# Substitutions in a nanobody designed against Pseudomonas valyl-tRNA synthetase

Target, valyl-tRNA synthetase from Pseudomonas (possibly a single domain): MRFNYVALAMLALISMAPSAQAKGLNKQQIEMCRWGSDIARSAQHSKLSGTTLWRARENLKARKYPRAWMPKMALGITEQTYASRSRLQPASVKKTYYDGCIRHEQARQHLGRR

Starting nanobody: QVQLVESVGGLVQPGDSLRLSCAASGPNTDFSVMAWFRQVPGKEREFVSHIFSTGSANYADSVEGRFTISRDSAKRTVYLQMNTLAPEDTAAYYCAAAYDALGFLRFPEKYDSWGQGTLVTVSS

Here is the predicted structure of the unmutated complex.
């Protein structure tokens, strides 16, 4: 994996940069990306702690979710995280997910405008 | 160096089906995720679908229910079954693969290897 994240890392290290990167998105889009990034952090923590994917999936199925889109998203992010052999810190996984989610939502919104 | 080779695309009518394949060859084909992207000229590559080494798959909203991604690990091949094709599905389709399944995998820059692309045209 060879992405040049130097510019992105600098943006992510500045406490105000995440809000600037989210410019143009509505509250629901930001909430989705933030929530998904927290799931990615939790999944990486579980993986590094030795929790099996099976147990992690069962725990997610047993949770109560306030929004309809959350269960499928949580399962997908968790399976993605366990498919990786990376041992990056959970906070790094969270940041990488959040930044990518925000950029994707901005690009998708732009394409929808034509 | 790893190579990803897509099958030949085609020209089809609205409502038709088409199946694409992508074979991985060379060293280091132990990918955590394989994906399909598509690109209309003048636009950025758009996520279509990906499948993890565990067998789980995700789809873009625009293709969910119509397209199915699958893999044959013995052949190191990923497939995209495209049903109910419409003119808006016209694009160059690219196979992609990544060793690390972390980050936002709908973003093309996450993928380590890419095929040359194959053209699918759905007449209007």
């Amino acid at each position: 994996m060879r992405f040049n994240y130097v510019a992105l890392a600098m943006l992510a290290l500045i406490s105000m940069a995440p809000s600037a990167q989210a410019k143009g998105l509505n509250k629901q889009q930001i909430e989705m990306c933030r929530w998904g990034s927290d799931i990615a952090r939790s999944a990486q923590h579980s993986k590094l702690s030795g929790t099996t994917l099976w147990r992690a999936r069962e725990n997610l199925k047993a949770r109560k979710y306030p929004r309809a889109w959350m269960p499928k998203m949580a399962l997908g992010i968790t399976e993605q995280t366990y498919a990786s052999r990376s041992r990056l810190q959970p906070a790094s996984v969270k940041k990488t997910y959040y930044d990518g989610c925000i950029r994707h939502e901005q690009a998708r919104q732009h394409l929808g405008r034509r | 160096q790893v190579q990803l080779v897509e099958s030949v695309g085609g020209l089809v009518q609205p409502g038709d089906s088409l199946r694409l394949s992508c074979a991985a060859s060379g060293p280091n084909t132990d990918f955590s995720v394989m994906a399909w992207f598509r690109q209309v000229p003048g636009k950025e590559r758009e996520f279509v679908s990906h499948i993890f080494s565990t067998g789980s798959a995700n789809y873009a909203d625009s293709v969910e229910g119509r397209f199915t991604i699958s893999r044959d690990s013995a052949k190191r091949t990923v497939y995209l079954q495209m049903n109910t094709l419409a003119p808006e599905d016209t694009a160059a389709y690219y196979c992609a693969a990544a060793y690390d399944a972390l980050g936002f995998l709908r973003f093309p820059e996450k993928y380590d290897s890419w095929g040359q692309g194959t053209l699918v045209t759905v007449s209007s």

The site is mostly helical, spanning target K72 to A83 and V93 to L111, with an intervening loop that includes S84, R85 and S86. Numbering is sequential along each chain and follows no antibody scheme. All structures and effects on binding reported here are computed, not measured.

Each trial is compared with the baseline, the best design so far. The first baseline is the starting nanobody, whose placement on the target is uncertain.

## Trial 1: S32F

S32F in CDR1 is predicted to weaken binding. A small hydroxyl side chain gives way to a bulky ring, but neither version docks reliably, so contacts cannot explain the result.

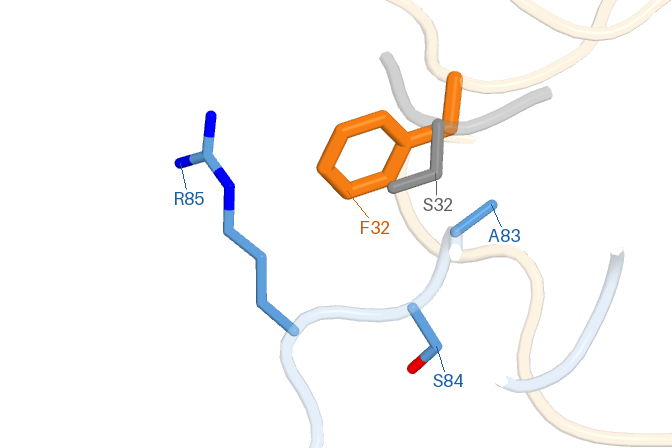
S32F near target A83, S84 and R85, with the old side chain gray, the new one orange and target residues blue. The close-ups each come from a single predicted structure, whose polar contacts are dashed; only those that persist from model to model count as bonds in the text.

## Trial 2: S56T

With S56T in CDR2, predicted binding is essentially unchanged. The threonine hydrogen-bonds to target E79 and rests against it, but this brings no clear advantage over the poorly placed baseline. Serine stays.

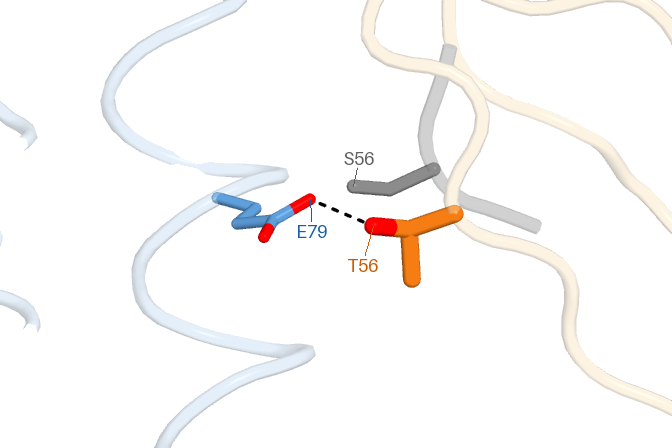
S56T beside target E79.

## Trial 3: F104L

F104L in CDR3 comes out behind in the prediction. Leucine keeps the hydrophobic character without the aromatic ring. The binding mode remains unresolved, so no particular contact can be blamed.

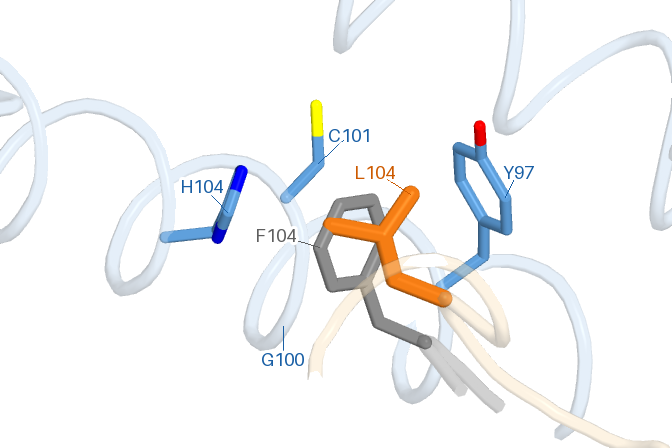
F104L near target Y97, G100, C101 and H104.

## Trial 4: F104A

The F104A variant is predicted to bind worse. Alanine cuts the side chain to a methyl group. Lost hydrophobic surface is a plausible cause, though there is no dependable pose to confirm it.

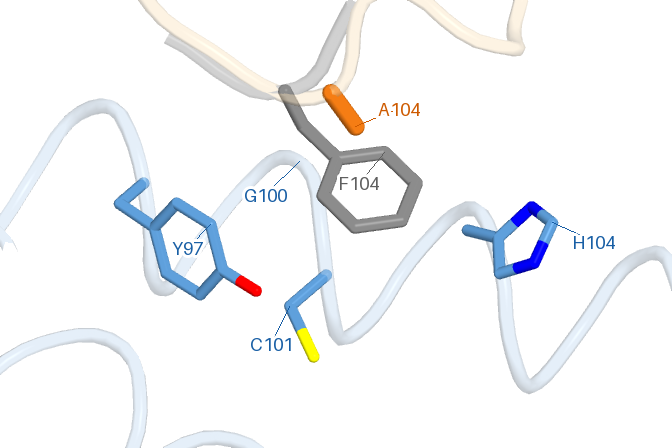
F104A with target Y97, G100, C101 and H104.

## Trial 5: F104S

F104S is inferior by the score. Serine is small and polar, and docking is again uncertain. Together, the replacements so far suggest that the phenylalanine ring is useful.

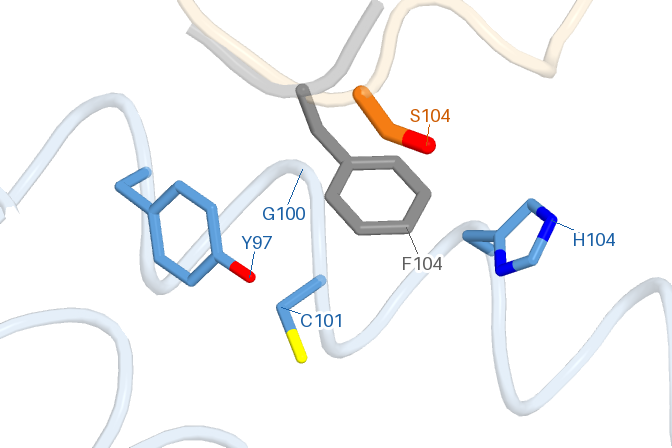
F104S alongside target Y97, G100, C101 and H104.

## Trial 6: A101E

Predicted binding is weaker with A101E in CDR3. Glutamate adds both length and negative charge, and without a trustworthy pose their effects cannot be separated. The starting design remains the baseline.

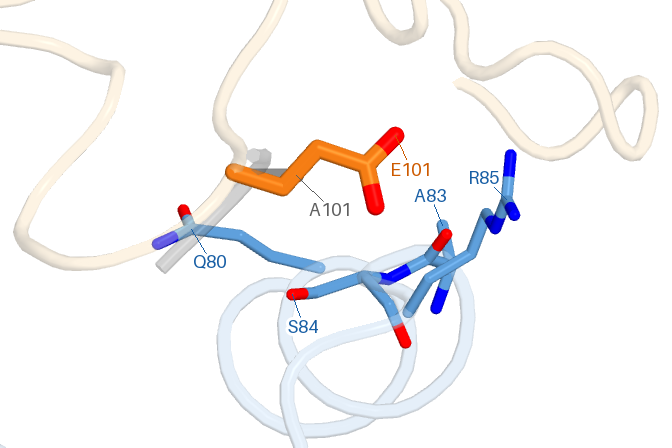
A101E near target Q80, A83, S84 and R85.

## Trial 7: N58Q

N58Q in CDR2 is predicted to strengthen binding. The nanobody now takes a defined position, with the glutamine against target G76. An extra methylene may let the amide reach the helix surface that glycine leaves exposed, although the asparagine's contacts are unknown. Q58 enters the baseline.

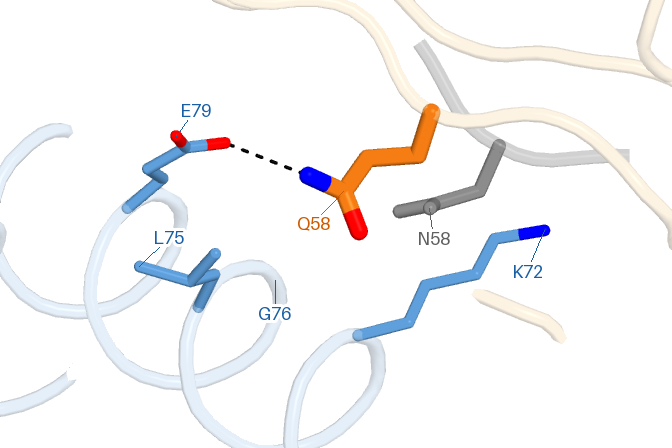
N58Q with target K72, L75, G76 and E79.

## Trial 8: F107Y

F107Y in CDR3 comes out ahead in the prediction. The phenylalanine lies against target R103 and H104, and tyrosine keeps these contacts while also reaching target G100. The hydroxyl makes no identified hydrogen bond, so the benefit may come from fuller coverage of this partly polar helix face. Y107 is carried forward.

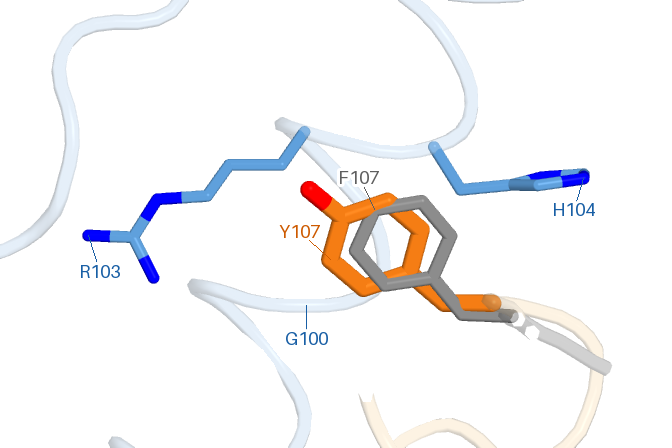
F107Y beside target G100, R103 and H104.

## Trial 9: F52S

F52S in CDR2 is predicted to weaken binding. Phenylalanine covers target E79, Q80 and A83, whereas serine only grazes A83. Binder Q58 also loses a hydrogen bond that it makes in the baseline to the backbone of target G76. Serine is probably too small to cover this patch, and the baseline stands.

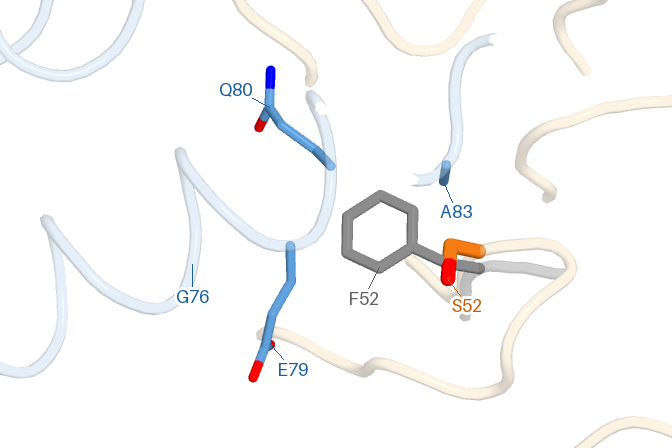
F52S with target G76, E79, Q80 and A83.

## Trial 10: L102D

Predicted binding is much weaker with L102D in CDR3. Leucine nestles among target T81, S84, S86 and V93, while aspartate only brushes target Q80, S84, S86 and L88. Binder Y107 also loses contact with target H104. Despite its hydroxyl groups, this recess appears to favor a hydrophobic occupant over a short carboxylate that is costly to strip of water. Leucine stays.

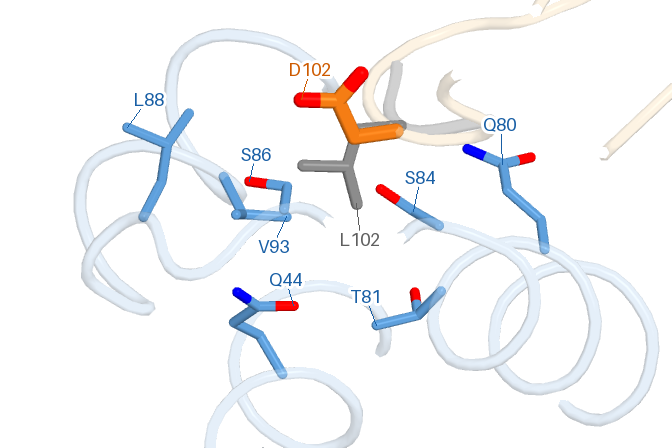
L102D among target Q80, T81, S84, S86, L88 and V93.

## Trial 11: G103F

G103F in CDR3 comes out about level in the prediction. Glycine's backbone hydrogen bond to target Q80 is exchanged for ring contacts with target A40, I77, Q80, V93 and Y97, and the nanobody shifts.

New hydrogen bonds join binder S53 to target R85, binder T54 to the target A83 backbone, and binder Y107 to target H104. Meanwhile, binder D30 loses its salt bridge with target R85, binder E44 its contact with target L111, and binder S56 its hydrogen bond to target E79. Gains and losses seem to cancel, and glycine is kept.

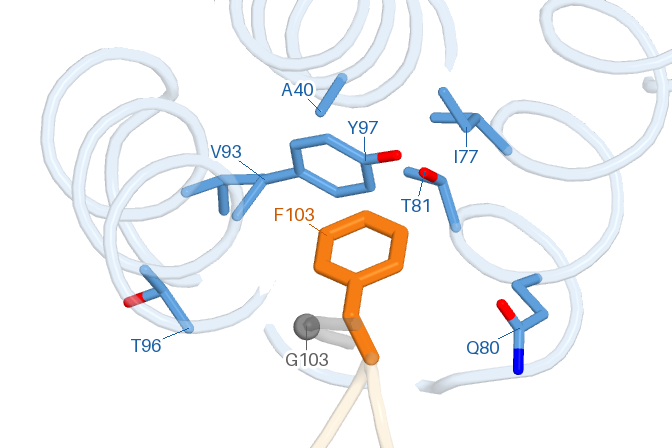
G103F with target A40, I77, Q80, V93 and Y97.

## Trial 12: F52L

The F52L variant is predicted to bind far better. Leucine meets the same target residues as phenylalanine: E79, Q80 and A83. Binder A101 loses contact with target A83, and the hydrogen bond from binder Q58 to target G76 disappears, as it does with F52S.

These contacts do not explain the gain. A compact, branched side chain may fit the helix better than a flat ring while supplying the bulk that serine lacks. L52 joins the baseline.

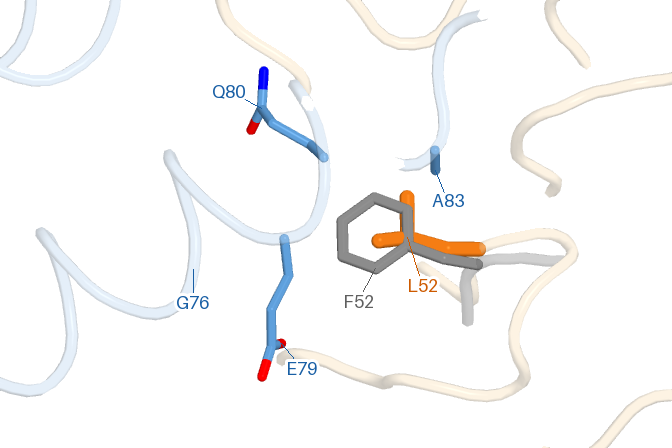
F52L against target G76, E79, Q80 and A83.

## Trial 13: D100G

D100G in CDR3 falls far behind in the prediction. Aspartate hydrogen-bonds to target S84, and glycine still does so through its backbone, but the nanobody moves. Binder A101 loses both its backbone hydrogen bond and its packing with target Q80, and binder E44 leaves target L111. Aspartate may help hold CDR3 in a shape that flexible glycine cannot maintain, and it is retained.

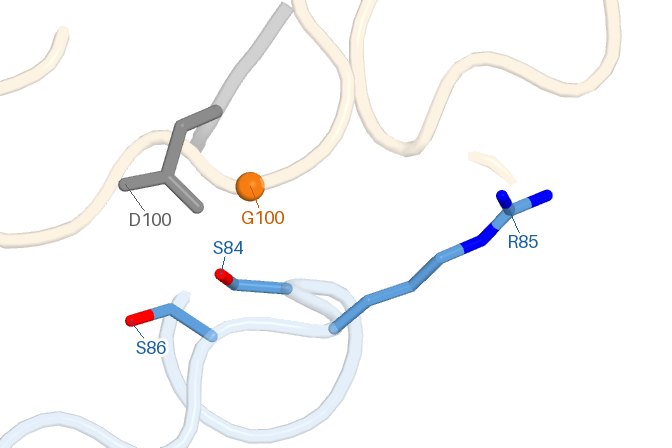
D100G near target S84, R85 and S86.

## Trial 14: F104I

F104I is predicted to weaken binding greatly. Phenylalanine in this baseline lies across target Y97, G100, C101 and H104, and isoleucine keeps all but the histidine. Binder Y107 also loses target G100 and R103, although binder A101 gains contact with target A83 and S84. The shorter, β-branched side chain probably cannot span this surface or support the neighboring tyrosine, so phenylalanine stays.

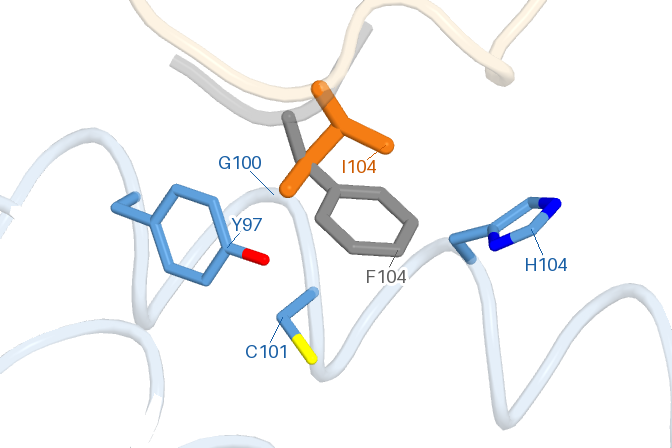
F104I against target Y97, G100, C101 and H104.

## Trial 15: D100N

D100N is inferior by the score. Asparagine preserves the hydrogen bond to target S84, so the contacts do not account for the decline. The negative charge may matter near target R85, though no salt bridge is seen from this position. The baseline keeps aspartate.

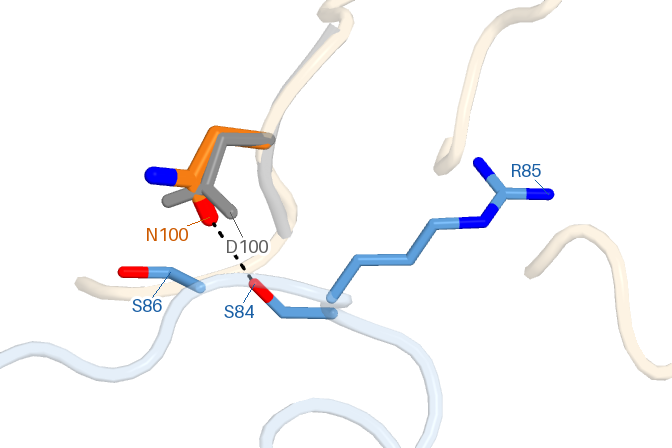
D100N beside target S84, R85 and S86.

## Trial 16: S53G

S53G in CDR2 leaves predicted binding about the same. Neither residue touches the target consistently, which suggests that the serine hydroxyl contributes little in this pose. The substitution is not adopted.

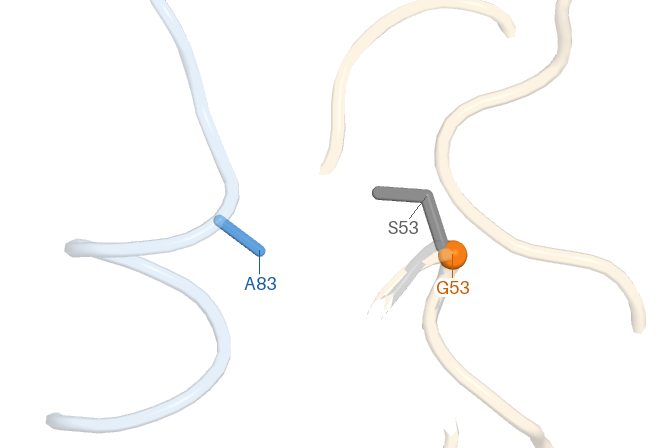
S53G near target A83.

## Trial 17: F104H

Predicted binding is weaker with F104H. The new histidine meets target Y97, G100, C101 and H104, just as phenylalanine does, but binder Y107 loses contact with target G100. A smaller, more polar ring seems to be only a partial replacement, consistent with a preference for a large, nonpolar aromatic side chain. Phenylalanine remains.

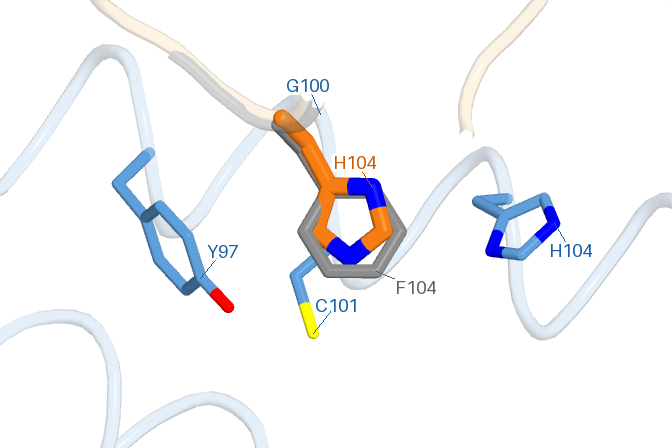
F104H facing target Y97, G100, C101 and H104.

## Trial 18: L52M

The L52M variant is predicted to bind worse. Methionine retains leucine's contacts with target Q80 and A83 but loses E79, against which binder S56 now rests. Since phenylalanine reaches E79 and still trails leucine, shape probably matters as well as coverage, and a flexible, unbranched chain may fit less snugly. Leucine is kept.

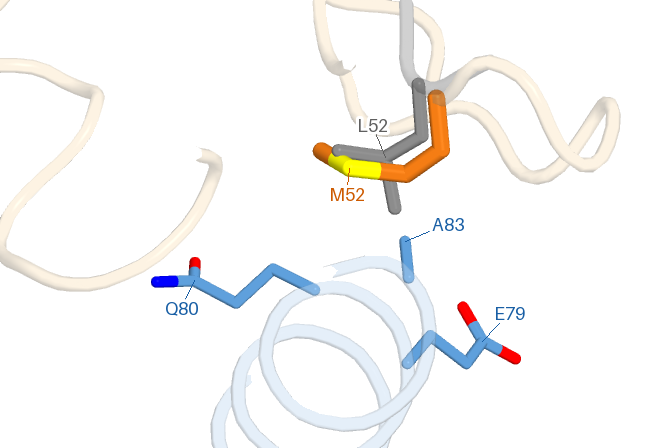
L52M with target E79, Q80 and A83.

## The final design

The best design combines N58Q, F107Y and F52L. It has a confidently modelled interface and is predicted to bind far better than the starting nanobody.

Final nanobody: QVQLVESVGGLVQPGDSLRLSCAASGPNTDFSVMAWFRQVPGKEREFVSHILSTGSAQYADSVEGRFTISRDSAKRTVYLQMNTLAPEDTAAYYCAAAYDALGFLRYPEKYDSWGQGTLVTVSS

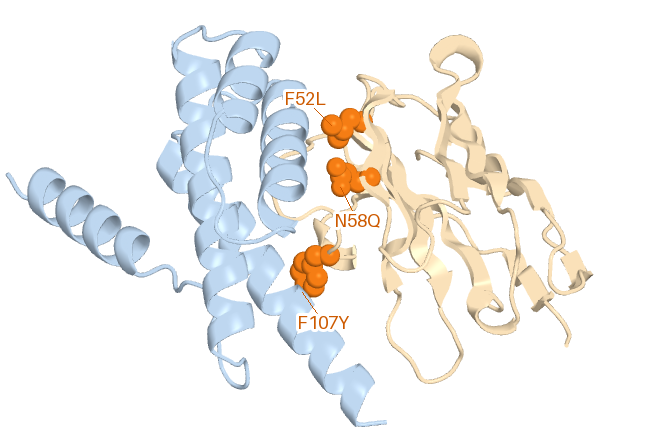
The final complex, with the target pale blue, the binder pale orange and the side chains that differ from the start as orange spheres.

## What the predictions favor at this site

CDR3 carries much of the interface. The predictions favor aspartate at binder position 100, bonded to target S84, and hydrophobic leucine at 102, beside target T81 and V93. Phenylalanine at 104 and tyrosine at 107 cover the target helix from Y97 to H104. Binder A101 and G103 hydrogen-bond to target Q80 through their backbones, and binder L105 rests against it.

In CDR2, the favored residues are leucine at 52, over target E79, Q80 and A83, and glutamine at 58, which ends up against target K72. Binder S56 hydrogen-bonds to target E79, and threonine appears tolerable there, as does glycine at 53. Salt bridges from binder D30 to target R85 and from framework E64 to target K72, along with framework E44 against target L111, complete the modelled interface, though these binder positions are not varied.

The predictions argue most strongly against aspartate at binder position 102, glycine at 100 and isoleucine at 104. They also disfavor every other replacement tried for F104, asparagine at 100, and serine, methionine or phenylalanine at 52. Phenylalanine at 32 and glutamate at 101 are disfavored too, though only in designs with uncertain docking. Added bulk at 103 makes new contacts at the cost of existing ones, with no net predicted gain.